# Antibody Fv design against a Blautia obeum leucine-rich repeat protein

How does an antibody hold a surface rich in lysine and arginine? Their charged tips invite acidic partners, but these side chains are flexible and well solvated, and their hydrocarbon stems offer a different kind of contact. That is the problem posed by this site on a leucine-rich repeat domain-containing protein from Blautia obeum. All structures and outcomes here come from structure prediction rather than measurement, and real binding may differ.

Target sequence: MSSVKVGRSVRLIGKQCFYGCKKLRTLNIQSPGLSQKYTGSNAFKGTPAKMKVYVPRKQAKNYKKLFLKRGMRKTVTFKGIR

Starting Fv: VH: QVQLQQSGAELARPGASVKLSCKASGYTDTFLVISWVKQRTGQGLEWIGENFIFIGVVYHNEKFRGKATLTADKSSSTAYVQLSSLTSEDSAVYFCARLPDNGGFAYWGQGTLVTVSA VL: DVLMTQTPLSLPVSLGDQASISCRSSQSLLDTQGNNYLEWYLQKPGQSPKLLIYKGSNRASGVPDRFSGSGSGTDFTLKISRVEAEDLGVYYCFQQLEEVSTFGGGTKLEIK

Predicted complex (target, then binder):
Amino acid sequence: MSSVKVGRSVRLIGKQCFYGCKKLRTLNIQSPGLSQKYTGSNAFKGTPAKMKVYVPRKQAKNYKKLFLKRGMRKTVTFKGIR
Amino acid sequence: QVQLQQSGAELARPGASVKLSCKASGYTDTFLVISWVKQRTGQGLEWIGENFIFIGVVYHNEKFRGKATLTADKSSSTAYVQLSSLTSEDSAVYFCARLPDNGGFAYWGQGTLVTVSA
Amino acid sequence: DVLMTQTPLSLPVSLGDQASISCRSSQSLLDTQGNNYLEWYLQKPGQSPKLLIYKGSNRASGVPDRFSGSGSGTDFTLKISRVEAEDLGVYYCFQQLEEVSTFGGGTKLEIK
């Protein structure tokens, strides 16, 4: 499994949701409603160094900070969409 | 507008269990989080935990793990807290609340008095 | 857990006075967007708590403008510019930045 979509209405990403998902290459975040409280600890820990993360453009800076705080590697590519 | 209706007062003996309910209505969003708050007479507010009613996730204060169990019935939009192995320390008013997430709105139930007496 | 420390524990005032209540958290309450996840509540005797301030400084709907919240990170202040009788009660700060939320110990606003 190399591609995951997080839909527009998603407000909760659970603790360790993507923990250790080493095959994850593409993460498409459509939701503009993610927050620190509802994005769980280590949600992205152990995900690959080389990964493409697509996020809503208005959220790009915030989501980058948030996902790094939740274990995502700082080497991943963030791209704001639409 | 969200409204929270809590169950009536409880009188219980030490060692028993009670289950308190909080029925939500008037919500427009299925992302509904119900918090539980304890207040002993003349004491401050203590956050017990919160339940994501339609998702089934619980965030819990570790102080209350084993004492308070948060559950829900999705079909009736009702959150529950069950208090087990009751002692006099559990005598309190228990509130449910929908606390602010992105907006500036909070909704509180009226509180349920629990009295633990021999 | 984030420890929330309120001072003073009791604040005697005369009506018309300015009142100031402090809340300090053991960790920064700033989220990754720069919002402070700090709320202020008033609980009057026999009532449920009522939201006054959210995200550190925003007044909730219907709250008079004599209430103001300020501060950021770990230090927060609630000010009442002119205390009225309906303002008496216990004030609580509350944080909900992460999974576990915590209240401060409360500050009782009362008449001298």

Numbering runs sequentially along each chain. Binder residues carry a VH or VL label, and unlabelled residues belong to the target.

The site combines loop residues, chiefly Arg11, Leu12 and Ser35 to Tyr38, with helical residues from Asn62 to Arg70. At the start, VH covers Arg11, Leu12 and Tyr38, VL covers Gln36 and the helical part, and both reach Lys37. Each variant is built on, and compared with, the best design so far, called the incumbent.

## 1. VH Asn102Glu and VL Ser101Tyr

VH Asn102 in CDR-H3 grazes Arg11, and VL Ser101 in CDR-L3 hydrogen-bonds to Lys37. Modelled in complex with the target, the variant is seemingly a weaker binder and is dropped.

VH Glu102 only brushes Ser35, while VL Tyr101 lies against Lys37. That lysine gains a backbone hydrogen bond from VH Pro100 but loses its salt bridge to VH Glu50. The ring may disturb the charge pair, though neither replacement is tested alone.

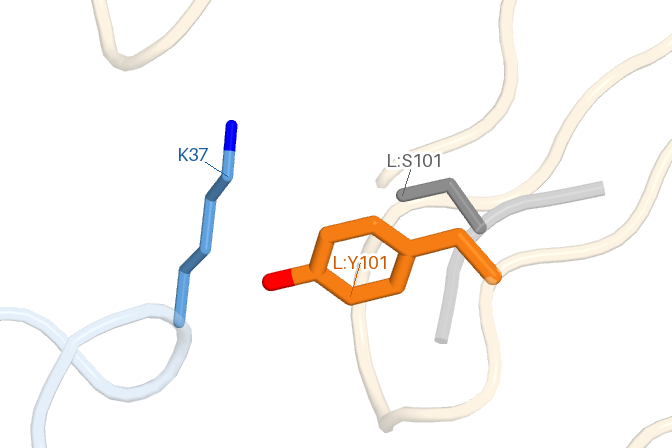
VL Ser101Tyr beside Lys37, with the old side chain gray, the new one orange and the target blue. In every panel, a dashed line is a polar contact in that particular model; the text follows the consensus of the predictions, so the two can differ.

## 2. VH Asp101Tyr

VH Asp101 in CDR-H3 forms a salt bridge with Arg11. The variant's predicted grip on the target is tighter than before, and it becomes the incumbent.

The tyrosine rests against Ser35, Lys37 and Tyr38 and hydrogen-bonds to the Lys37 backbone. Broad contact with this loop probably outweighs the charge pair, especially as VH Asp29 still pairs with Arg11.

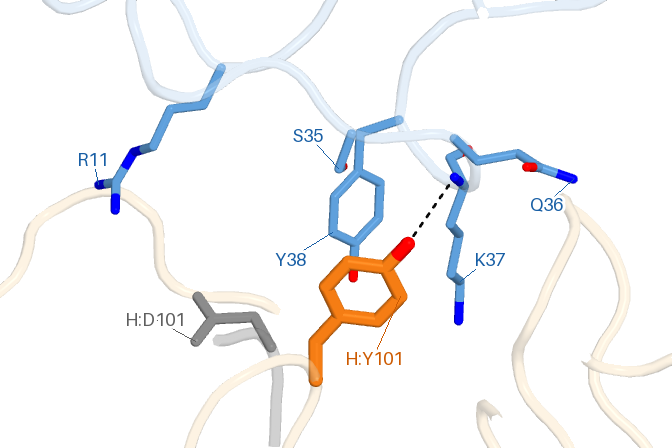
VH Asp101Tyr with Arg11 and the Ser35 to Tyr38 loop.

## 3. VH Phe52Leu, Asn102Asp and Phe105Ser with VL Glu98Asp

VH Phe52 in CDR-H2 contacts Leu12 and Tyr38, while VH Asn102 and VH Phe105 have no lasting target contact. VL Glu98 in CDR-L3 hydrogen-bonds to Gln36 and pairs with Arg70. With these replacements, computed affinity rises, and all four carry forward.

VH Leu52 and VL Asp98 keep their predecessors' contacts, and VH Ser105 stays off the target. VH Asp102 adds a salt bridge to Arg11, and VH Glu50 gains a hydrogen bond to Tyr38. These additions may help, but no single replacement can be credited.

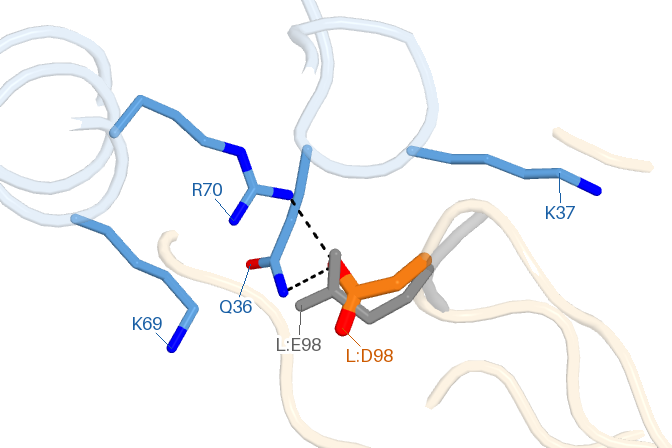
VL Glu98Asp with Gln36, Lys37, Lys69 and Arg70.

## 4. VH Phe31Ile and Val57Ile with VL Asp31Tyr and Gln33Tyr

VH Phe31 in CDR-H1 lies against Arg11 and Tyr38, and VH Val57 touches Leu12. In CDR-L1, VL Asp31 meets Gln36 and VL Gln33 meets Asn62. The modelled hold becomes much looser, so the incumbent stays.

The variant has no reliable placement from which to read contacts. Losing the VH ring or crowding CDR-L1 could each be responsible.

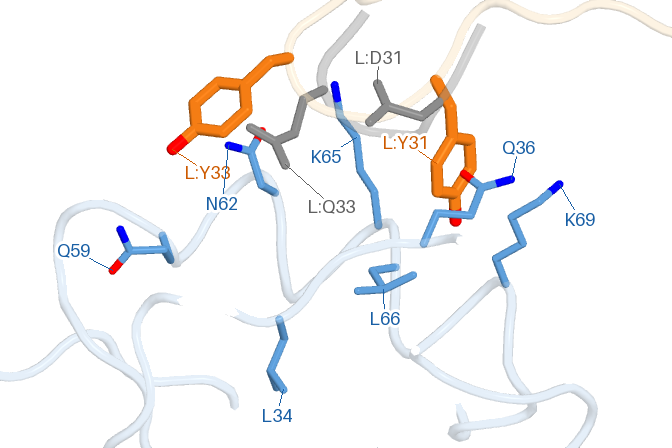
VL Gln33Tyr and Asp31Tyr overlaid on the earlier pose, with target residues including Gln36, Asn62 and Lys65.

## 5. VL Gln96Trp

VL Gln96 in CDR-L3 hydrogen-bonds to Lys37. Under this variant, interaction with the target is expected to be strongly disfavoured, and it is discarded.

The indole touches Lys37, which gains hydrogen bonds to the backbone of VL residues 97 to 99. However, VH Tyr59 loses both its packing against Lys37 and its hydrogen bond to that residue's backbone, and VH Tyr101 leaves Ser35. The bulky ring likely shifts the loop away from its VH partners.

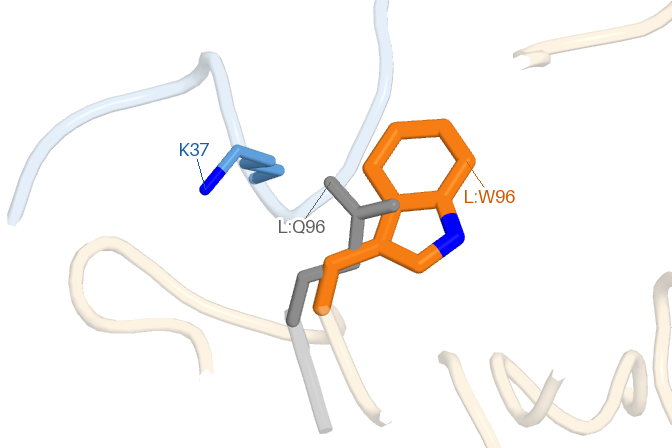
VL Gln96Trp beside Lys37.

## 6. VH Tyr101Ile and VL Asp98Tyr

In the incumbent, VH Tyr101 contacts Ser35, Lys37 and Tyr38, hydrogen-bonding to Ser35 and the Lys37 backbone. VL Asp98 bridges Gln36 and Arg70. In silico, the replacements should lower affinity, and neither is kept.

VH Ile101 reaches only Tyr38, and VL Tyr98 merely skims Lys37. VH Tyr59 and VL Gln96 also release Lys37. Both positions give up polar anchors, so either may contribute.

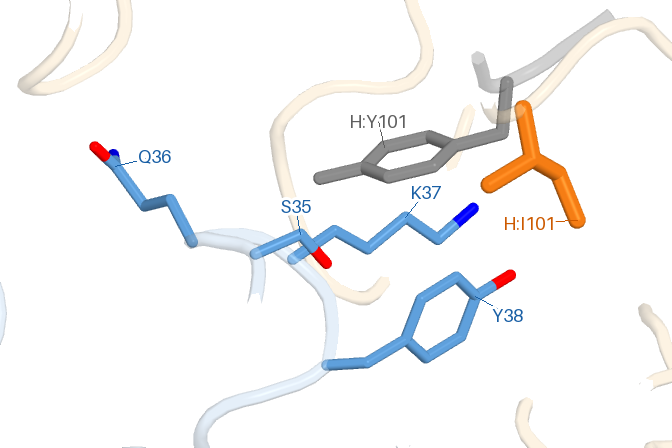
VH Tyr101Ile with Ser35, Gln36, Lys37 and Tyr38.

## 7. VL Gln33Ser

VL Gln33 rests against Asn62 in the helical region. In the modelled complex, the variant seems about as good a binder as the incumbent, which is retained.

Serine keeps the contact and adds a backbone hydrogen bond to Asn62. The position appears to depend little on side-chain length.

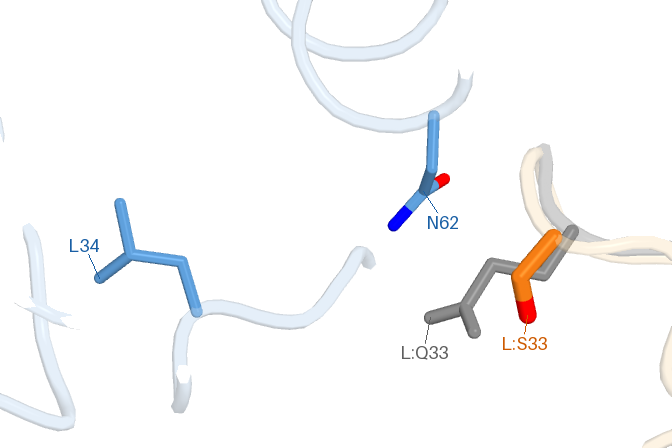
VL Gln33Ser with Leu34 and Asn62.

## 8. VH Leu52Tyr and Tyr59Pro with VL Asp31Gly and Leu97Tyr

VH Leu52 contacts Leu12 and Tyr38. VH Tyr59, also in CDR-H2, lies along Lys37 and Tyr38 and hydrogen-bonds to the Lys37 backbone. VL Asp31 and VL Leu97 both touch Gln36. The predicted grip is far looser than before, and the variant is set aside.

No dependable binding position emerges. Proline removes the ring and hydroxyl of VH Tyr59 and may distort the backbone, but the other replacements could matter as much.

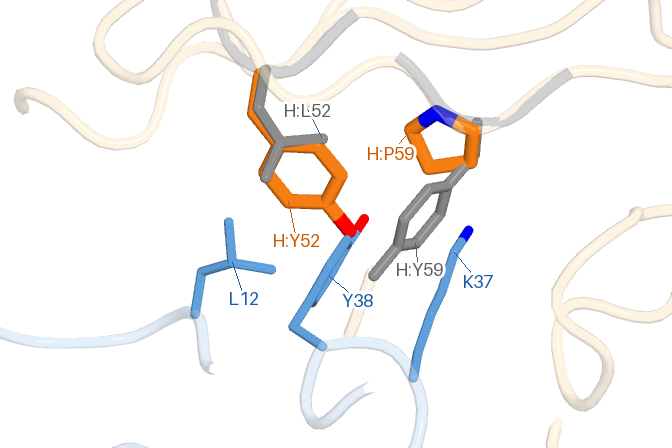
VH Leu52Tyr and Tyr59Pro overlaid on the earlier pose, with Leu12, Lys37 and Tyr38.

## 9. VL Asp98Ser

VL Asp98 hydrogen-bonds to Gln36 and forms a salt bridge with Arg70. With serine in its place, computed affinity falls sharply, and the incumbent stands.

Serine loses both interactions and only grazes Lys37, which also parts from VH Tyr59 and VL Gln96. A neutral hydroxyl apparently cannot replace a carboxylate that ties the target's loop to its helix.

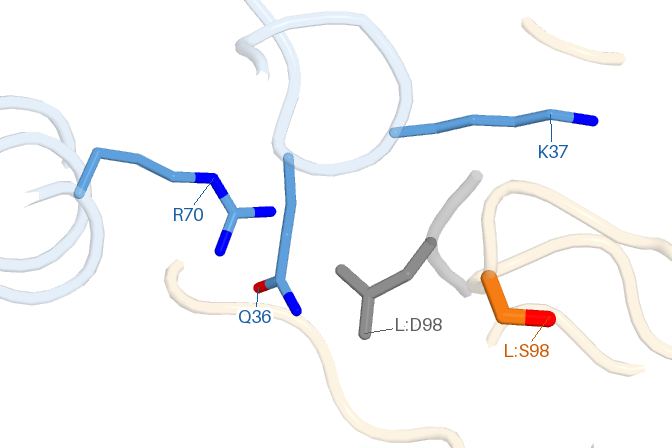
VL Asp98Ser with Gln36, Lys37 and Arg70.

## 10. VL Asp98Gly

Glycine removes the side chain that links Gln36 and Arg70 altogether. The modelled hold is much looser, so the aspartate stays.

Only a faint contact with Lys37 remains at this position. VH Tyr59 loses Lys37 and VH Tyr101 loses its packing against Ser35, suggesting that the VL acid also helps seat the loop against VH.

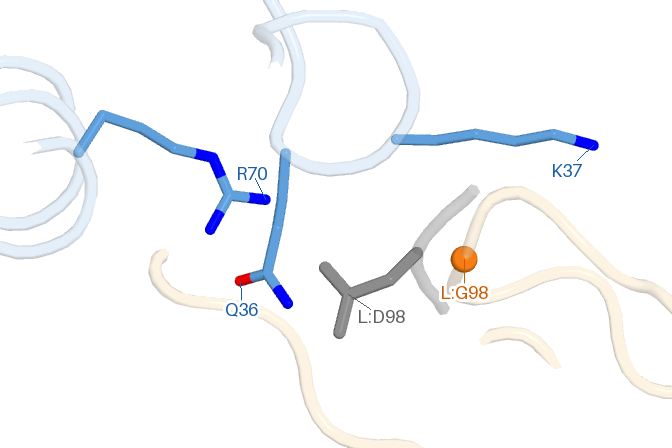
VL Asp98Gly with Gln36, Lys37 and Arg70.

## 11. VH Phe31Glu

VH Phe31 lies against Arg11 and Tyr38. Under the glutamate variant, interaction is predicted to be heavily disfavoured, and the replacement is rejected.

The model cannot place the variant with confidence. Although an acid could in principle pair with Arg11, this position probably needs a nonpolar face against the arginine and the tyrosine ring.

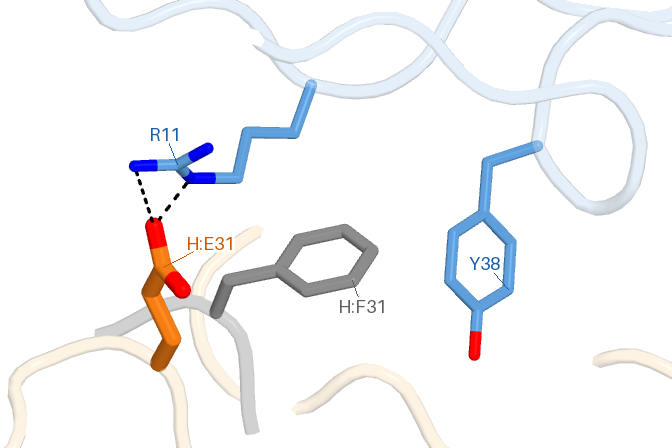
VH Phe31Glu with Arg11 and Tyr38.

## 12. VH Phe31Ile, Glu50Gly and Tyr59Ala with VL Ser101Leu

VH Phe31 covers Arg11 and Tyr38. VH Glu50 and VH Tyr59 each engage Lys37 and Tyr38, and VL Ser101 hydrogen-bonds to Lys37. In silico, this combination should greatly lower affinity, and the incumbent remains.

The complex is too uncertain to interpret. Stripping partners from Lys37 and Tyr38 together is a plausible cause. All variants lacking VH Phe31 fare badly, although isoleucine there is never isolated.

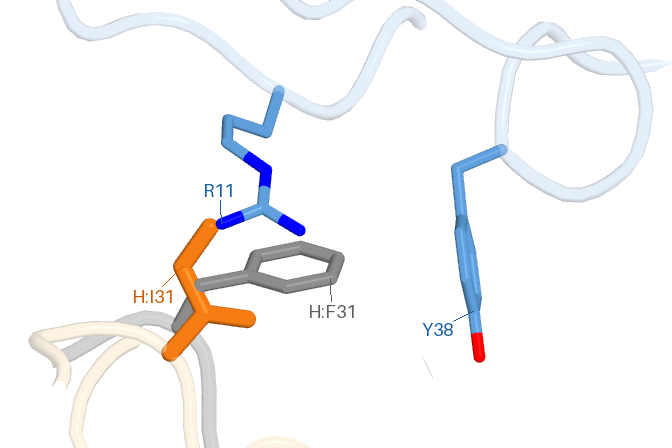
VH Phe31Ile overlaid on the earlier pose, with Arg11 and Tyr38.

## 13. VL Asp98Trp

A large indole replaces the acid that contacts Gln36 and Arg70. Modelled with the target, the variant is seemingly a far weaker binder and is dropped.

Tryptophan scarcely reaches Lys37, and VH Tyr59 and VL Gln96 lose their contacts with that lysine. Small and large neutral residues both fare poorly here while glutamate and aspartate keep the contacts, which points to charge more than size.

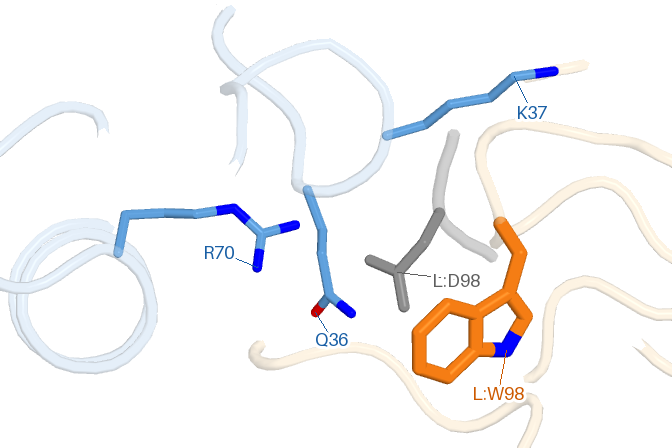
VL Asp98Trp with Gln36, Lys37 and Arg70.

## 14. VH Val33Tyr and Ile55Tyr

VH Val33 in CDR-H1 lightly touches Tyr38, and VH Ile55 in CDR-H2 rests on Leu12. The predicted grip is about as tight as before, so the incumbent is kept.

VH Tyr33 remains marginal. VH Tyr55 keeps Leu12 and hydrogen-bonds to the Arg11 backbone. VL Thr32 gains contact with Lys69, while VL Ser101 loses its bond to Lys37. There seems to be room for both rings, without net benefit.

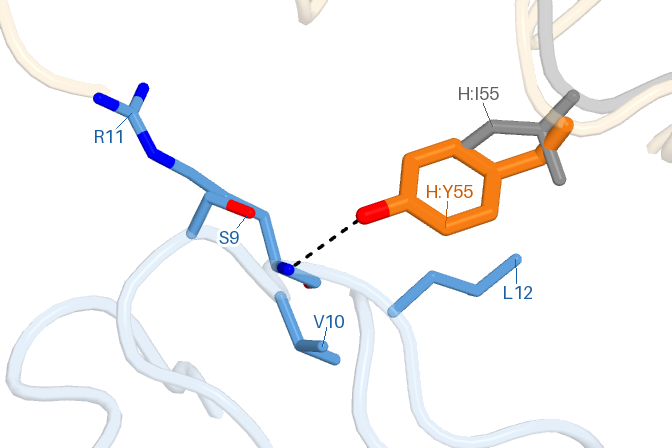
VH Ile55Tyr with Ser9, Val10, Arg11 and Leu12.

## 15. VH Glu50Asp and VL Gln33Arg

VH Glu50 pairs with Lys37 and hydrogen-bonds to Tyr38, while VL Gln33 touches Asn62. With both replacements, computed affinity rises, and the variant becomes the incumbent.

VH Asp50 keeps the salt bridge but not the hydrogen bond, and VL Arg33 still meets Asn62. VH Val33 now settles against Tyr38, while the VH Asp102 bridge to Arg11 and the VL Ser101 bond to Lys37 disappear. The shorter acid may allow a closer fit, but the contacts do not clearly explain the gain or separate the replacements.

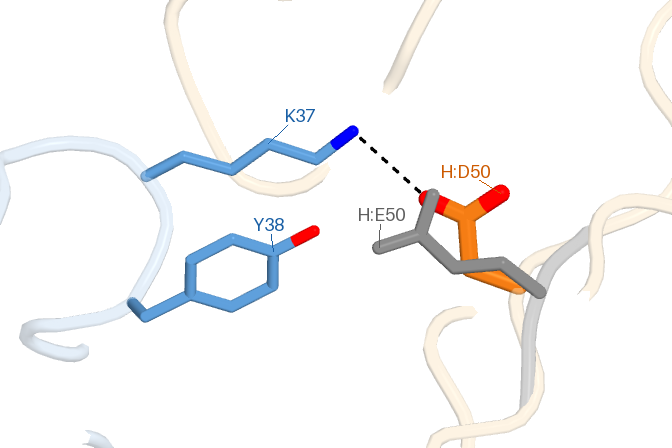
VH Glu50Asp with Lys37 and Tyr38.

## What the target wants from a binder

The best design is variant 15, which has a confidently modelled interface and is predicted to bind far better than the start. It carries VH Glu50Asp, Phe52Leu, Asp101Tyr, Asn102Asp and Phe105Ser, with VL Gln33Arg and Glu98Asp.

Final Fv: VH: QVQLQQSGAELARPGASVKLSCKASGYTDTFLVISWVKQRTGQGLEWIGDNLIFIGVVYHNEKFRGKATLTADKSSSTAYVQLSSLTSEDSAVYFCARLPYDGGSAYWGQGTLVTVSA VL: DVLMTQTPLSLPVSLGDQASISCRSSQSLLDTRGNNYLEWYLQKPGQSPKLLIYKGSNRASGVPDRFSGSGSGTDFTLKISRVEAEDLGVYYCFQQLDEVSTFGGGTKLEIK

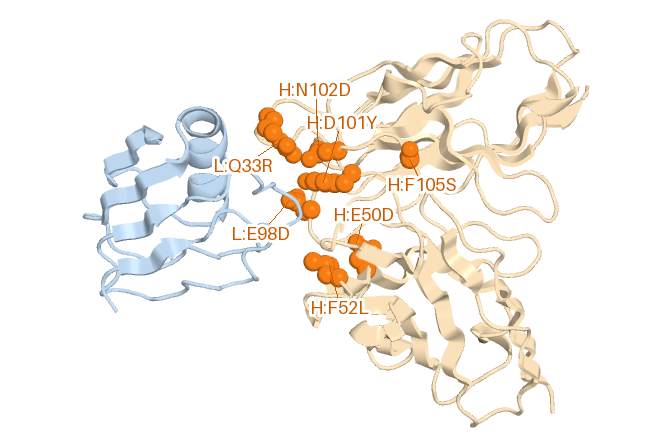
The whole final complex, with the target pale blue, the binder pale orange and side chains that differ from the start as orange spheres.

The predictions favour enclosing the Ser35 to Tyr38 loop with both chains. The best-supported choices are tyrosine at VH 101 along that loop, phenylalanine at VH 31 against Arg11 and Tyr38, an acid at VL 98 between Gln36 and Arg70, and a slim polar residue such as glutamine at VL 96 beside Lys37.

The favoured designs also keep an acid at VH 50 for Lys37, tyrosine at VH 59 for that lysine's backbone, and hydrophobic surface at VH 52, 55 and 57 over Leu12, though the evidence here comes from combined replacements. VL 33 accepts varied polar side chains.

The predictions argue against neutralising VL 98, crowding Lys37 with bulky CDR-L3 rings, and trading the VH 31 ring for an acid. Even on this basic surface, they favour carboxylates at particular positions and aromatic contact at others.